# An antibody Fv against an actinomycete ferredoxin

The starting design is an antibody Fv set against a ferredoxin, a small electron carrier, from Actinomycetota.

Target: MMQIRTEGEDWVSLIVDEDRCIGIGQCELLEPEVFQLGDEDAISRVVDGAGLPRARALEVADRCPSSAISVAE

Starting design: VH: QVQLQESGPGLVAPSQSLSITCTVSGFSLTGKNINWVRQPPGKGLEWLGMIIAKGETFYNSALKSRLSISKDNSKSQVFLKMNSLHTDDTARYYCARLRLTSFDYWGQGTTVTVSS VL: DIVLTQSPASLSASVGETVTITCRASGNAYRDVAWYQQKQGKSPQLLVYYADRLEDGVPSRFSGSGSGTQYSLKINSLQPDDFGSYYCQHPEGTTWTFGGGTKLEIK

Predicted structure:
């Protein structure tokens, strides 16, 4: 279920810890406009300038099987 | 042009080990995760384990003590080893490529029969 | 750990009929359910991922649906080539679980 951005909701940037990323692809599956796995290394990377509402970002980070995703301050 | 192909021993005696090779083409093992799945005759699919692009491995907890997965990126080969075979290990063994939490390409499988 | 229960275990149908196969998860699968087709003597092939996304090259008469614990695969207007076994699948963390399968036979 996609969350809709609402007025006053914080947009946050995301960080992928490349050492923890195991390349399952769940983040890209959930938010393909934010995360993309590299074809050469299977490491998820955040698309330049992309972000999410804070609640969604925390949900995506919580779902990551290797705990590689965090919210940037 | 993505392909996976398994090659195995066919017939193996109980208590011995099996070794199966998955040869891939059309993509690099440095960029994709590979899973192993087996299917006993007339039965369903059982996930065995995965080797990720970086080389770390994850296993079905029920089989973990007998399984070892490794790879050689330069040869485009992934290896499955299973020790201490019993007749219940008779199955068709597949390798499959992970994409977006699902298995998008499978090999044709290789049948291993464990029998005296 | 999540267990997937498919029903029915087997199903007989005629060419041209529409059938629905179900997959029940013992807990929330978060729509992360895939469906595979396996024709007799062949390897599985991905049909649907993330509950309702059709894999490239799969005919549009196949469709998936569901959320939470209940998921379905629908096959409209069965063709002779559609007979075989069907499996649902869900990942949990770094492990994968398959349903027990549904065998679709010609009536």

Residues are numbered sequentially along each chain, not by an antibody scheme. All structures and outcomes here are computed predictions, not measurements.

The heavy chain lies across the target loops E18–G25 and D39–D41. Heavy M50, I52 and L98, with light W96, gather around target I22 and I24, while heavy T30, N33, K54 and T101 hydrogen-bond to the target backbone. Light-chain tyrosines cover the helical target residues L29, L30 and R63. Each mutant is compared with the baseline, the best design up to that point.

## 1. Heavy K54A/light Y49M

Heavy K54A/light Y49M is expected to weaken the complex. In CDR-H2, heavy K54 hydrogen-bonds to the backbone of target E18, D19 and C21 and lies against I43, all beyond alanine's reach. In the light framework, methionine only grazes target L29, which Y49 covers. Either loss could be responsible, and neither change is kept.

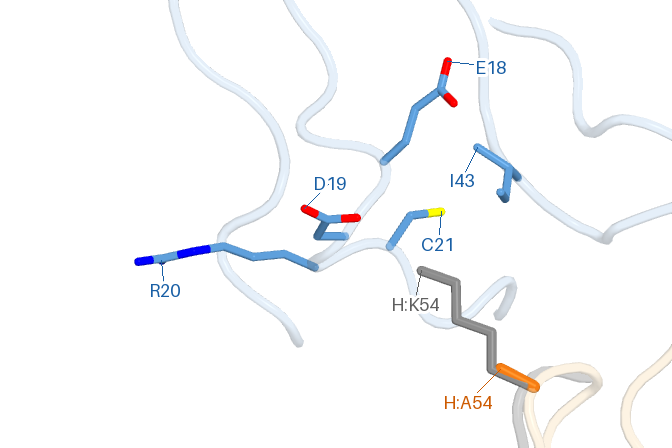
Heavy K54A beside target E18–C21 and I43, with the old side chain gray, the new one orange and target residues blue. Dashes in these pictures mark polar contacts in a single prediction; the text follows the consensus of the predictions, so the two can differ.

## 2. Heavy F58Q

After heavy F58Q, the predicted affinity is lower. The CDR-H2 phenylalanine brushes target I22, whereas glutamine makes no lasting contact. Even a marginal ring may help shelter this hydrophobic side chain, so the baseline keeps F58.

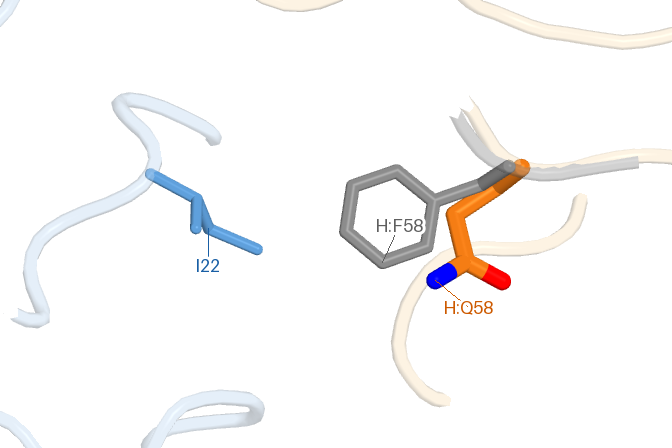
Heavy F58Q near target I22.

## 3. Heavy A53I

Once heavy A53I is in the sequence, the modelled affinity falls sharply. Isoleucine presses against target D41 and A42, which alanine only skims. However, heavy K32 loses its salt bridge to target D39, and heavy K54 loses its hold on target C21 and I43. The branched side chain probably wedges CDR-H2 away from the surface, and it is discarded.

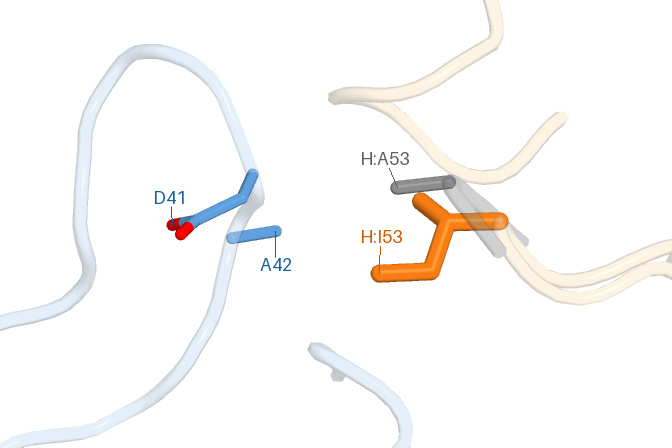
Heavy A53I beside target D41 and A42.

## 4. Heavy G31Y

When heavy G31Y is introduced, the predicted complex is much weaker. This CDR-H1 glycine lies lightly along target G38–A42. Tyrosine gains contact with E40 and D41, but its neighbours pay: heavy T30 and N33 lose their backbone bonds to target E40 and G23, and heavy K32 loses its salt bridge. Glycine stays, its small size apparently letting the loops approach closely.

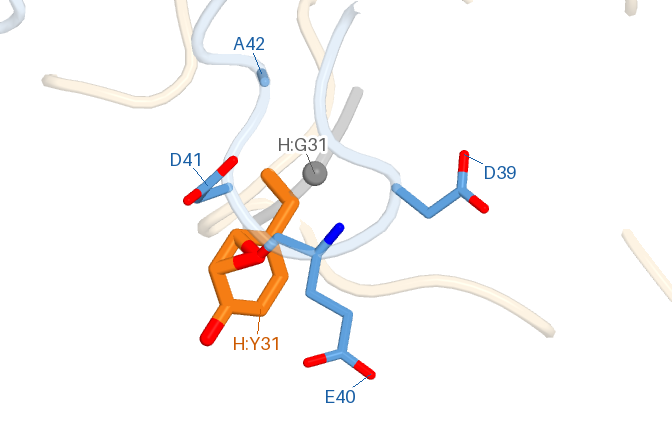
Heavy G31Y along target D39–A42.

## 5. Light D32K

Light D32K pushes predicted binding downward. The CDR-L1 aspartate makes only glancing contact with target Q26 and L29, while lysine hydrogen-bonds to Q26. The contacts do not explain the decline, though a long, charged side chain may be costly to accommodate here. The baseline stands.

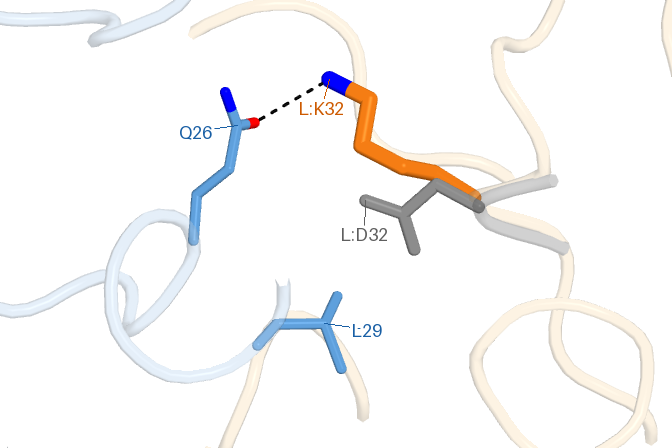
Light D32K near target Q26 and L29.

## 6. Heavy T30N/G31R

Heavy T30N/G31R is expected to weaken the complex greatly. Asparagine gives up threonine's bond to the target E40 backbone and merely brushes D41. Arginine reaches the D39 backbone and rests against E40, but heavy K32 loses its salt bridge. The result echoes heavy G31Y and suggests crowding, although T30N may share the blame. Both changes are dropped.

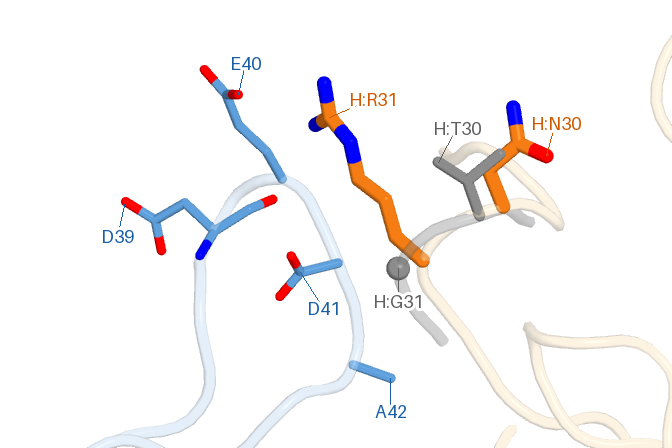
Heavy T30N/G31R beside target D39–A42.

## 7. Heavy N33F

After heavy N33F, the computed affinity is far lower. The CDR-H1 asparagine hydrogen-bonds to the backbone of target I22 and G23. Phenylalanine spreads over I22, G23, I24 and A42, but cannot make those bonds. Heavy M50 also loses target I24, and heavy K54 loses target D19 and I43. The ring seems to disrupt a close polar fit, so N33 remains.

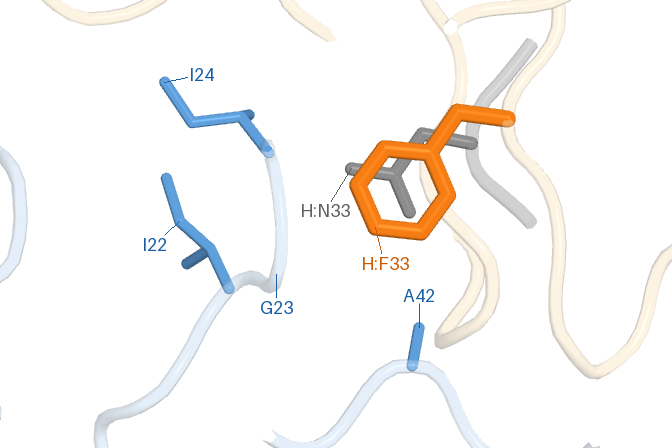
Heavy N33F among target I22, G23, I24 and A42.

## 8. Light D32N

Once light D32N is in the sequence, the predicted affinity is higher. Asparagine turns aspartate's glancing contact into a hydrogen bond with target Q26. Lysine also makes such a bond, so the advantage probably lies in making it with a compact, neutral side chain. This mutant becomes the baseline.

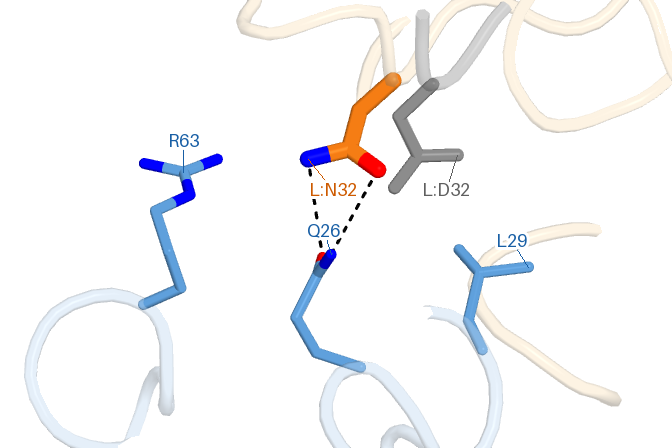
Light D32N near target Q26, L29 and R63.

## 9. Heavy T101Q

When heavy T101Q is introduced, the modelled complex is weaker. This CDR-H3 position retains its main-chain bond to target I24 and its contacts with Q26 and L29. Glutamine even adds packing against I24 and a hydrogen bond to Q26. These contacts do not account for the decline; perhaps the longer side chain costs more to immobilize. Threonine is retained.

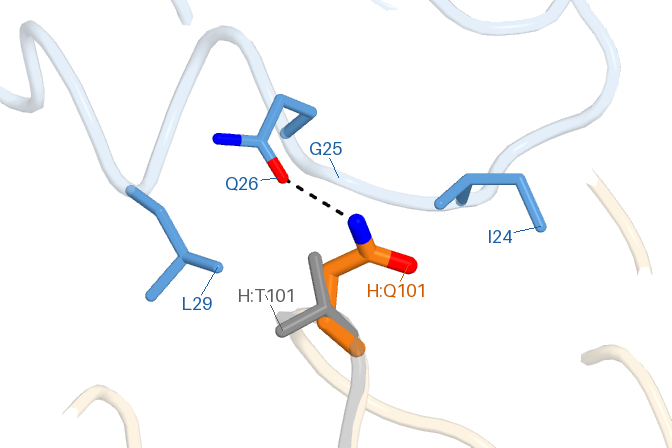
Heavy T101Q beside target I24–Q26 and L29.

## 10. Heavy L98V

Heavy L98V pushes predicted binding steeply downward. Both residues contact target I24 from CDR-H3, and the only evident loss is between heavy K54 and target I43, which hardly explains so large an effect. The shorter valine may fill the space around I24 less well. Leucine stays.

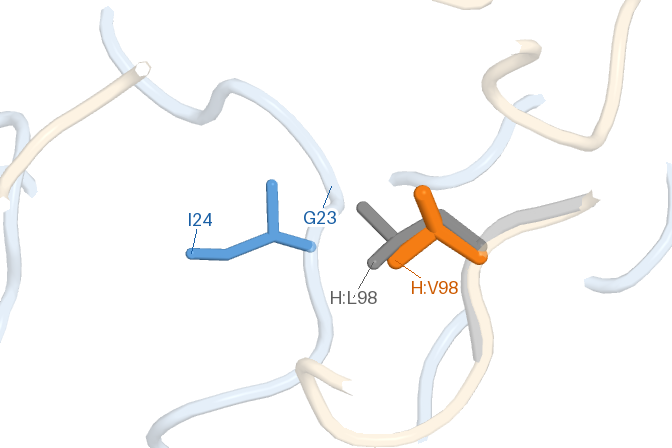
Heavy L98V beside target G23 and I24.

## 11. Light Y50H

Light Y50H is expected to leave the complex about as strong as before. The CDR-L2 tyrosine covers target L29 and L30, while histidine reaches only L29, and heavy L100 loses its own contact with L29. This edge of the interface appears to tolerate a smaller ring. With no clear gain, the baseline keeps tyrosine.

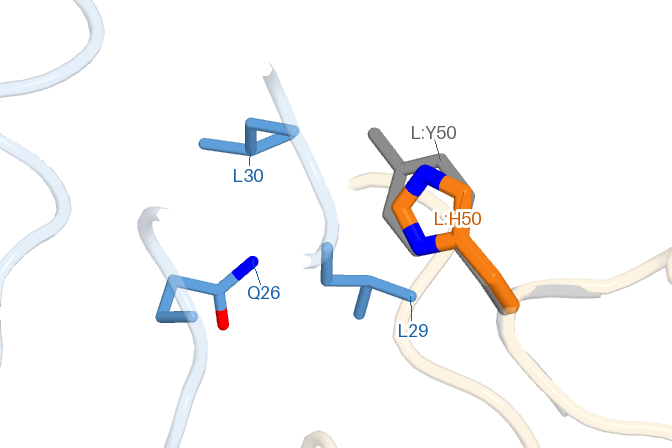
Light Y50H near target Q26, L29 and L30.

## 12. Heavy K32R/light Y30R

After heavy K32R/light Y30R, the predicted affinity is higher. Heavy R32 preserves lysine's salt bridge to target D39. In CDR-L1, light R30 keeps tyrosine's contact with target R63, and adds a backbone hydrogen bond with it and a salt bridge to D62. These additions plausibly outweigh the repulsion between the neighbouring arginines, though neither change is tested alone. Both join light D32N in the baseline.

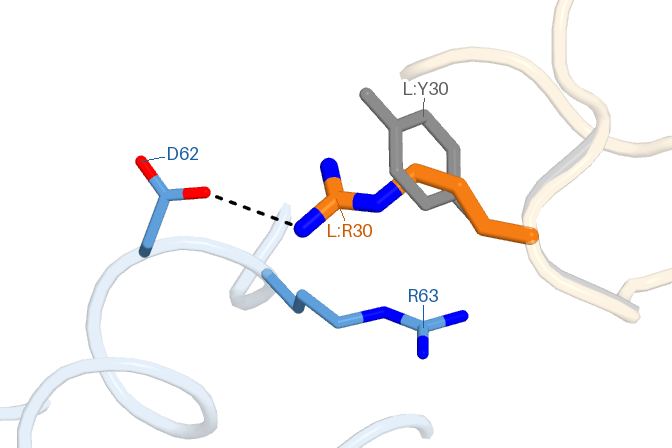
Light Y30R beside target D62 and R63.

## 13. Heavy R32H

Once heavy R32H is in the sequence, the computed affinity is essentially unchanged. Histidine gives up the salt bridge and only skims target D39 and A42. The bridge therefore seems to contribute little, and its loss in earlier mutants may be a symptom of a disturbed fit. The baseline keeps arginine.

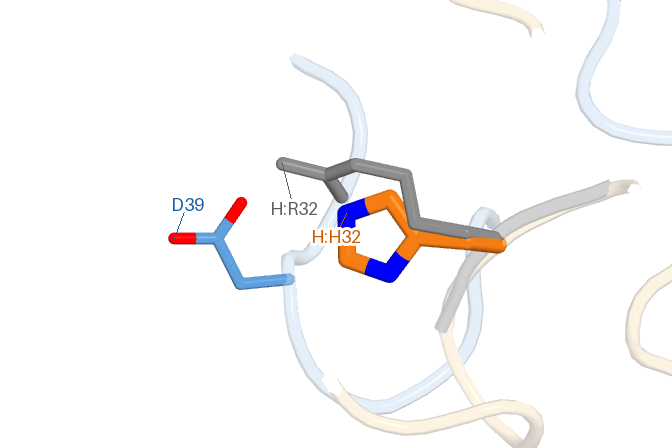
Heavy R32H near target D39.

## 14. Heavy T30D/L100F

When heavy T30D/L100F is introduced, the predicted complex is far weaker. Aspartate loses threonine's backbone bond to target E40 and brings negative charge to an acidic loop. In CDR-H3, phenylalanine keeps leucine's contacts with target E28 and L29 but loses G25, while heavy T101 shifts from L29 toward I24. Repulsion and poorer shape matching could both contribute, and neither change is kept.

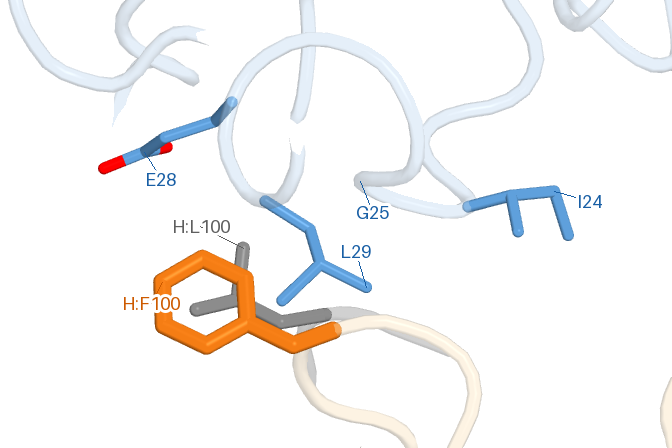
Heavy L100F among target I24, G25, E28 and L29.

## 15. Heavy N33K/E56I

Heavy N33K/E56I drives predicted binding strongly downward. Lysine still bonds to the target G23 backbone but loses the bond to I22. In CDR-H2, isoleucine forfeits glutamate's faint contact with I22, and heavy F58, which rests against I22 in the baseline, loses it too. A poorer fit around I22 is a likely cause, but the effects cannot be separated. Both changes are discarded.

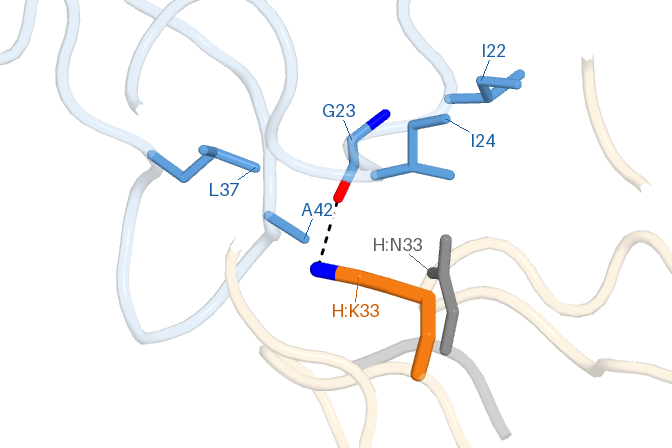
Heavy N33K near target I22–I24, L37 and A42.

## The final design

The best design carries heavy K32R and light Y30R/D32N, and is predicted to bind far better than the start. In its confidently modelled interface, light R53 also hydrogen-bonds to the target L29 backbone.

Final design: VH: QVQLQESGPGLVAPSQSLSITCTVSGFSLTGRNINWVRQPPGKGLEWLGMIIAKGETFYNSALKSRLSISKDNSKSQVFLKMNSLHTDDTARYYCARLRLTSFDYWGQGTTVTVSS VL: DIVLTQSPASLSASVGETVTITCRASGNARRNVAWYQQKQGKSPQLLVYYADRLEDGVPSRFSGSGSGTQYSLKINSLQPDDFGSYYCQHPEGTTWTFGGGTKLEIK

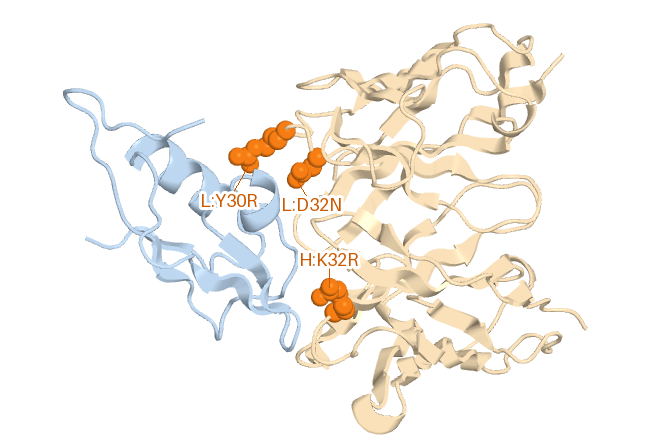
The final complex, with the target pale blue, the binder pale orange and side chains that differ from the start as orange spheres.

## What this target wants

The predictions favor hydrophobic cover for target I22 and I24, supplied by heavy M50, I52, F58 and L98 and light W96, with further cover for target L29 from heavy L100 and T101 and the light tyrosines. The exposed target backbone suits well-placed hydrogen-bond partners: asparagine at heavy 33 and, on the evidence of paired changes, threonine at heavy 30 and lysine at heavy 54.

On the light chain, the models favor a short neutral amide at position 32 for target Q26, and probably arginine at position 30 for target D62. Heavy 32 and light 50 each tolerate histidine.

The predictions argue against bulk at heavy 31, 33 and 53, shortening heavy L98, lengthening heavy T101, and lysine at light 32. Added contact alone is a poor guide here, especially when it displaces existing bonds to the target backbone.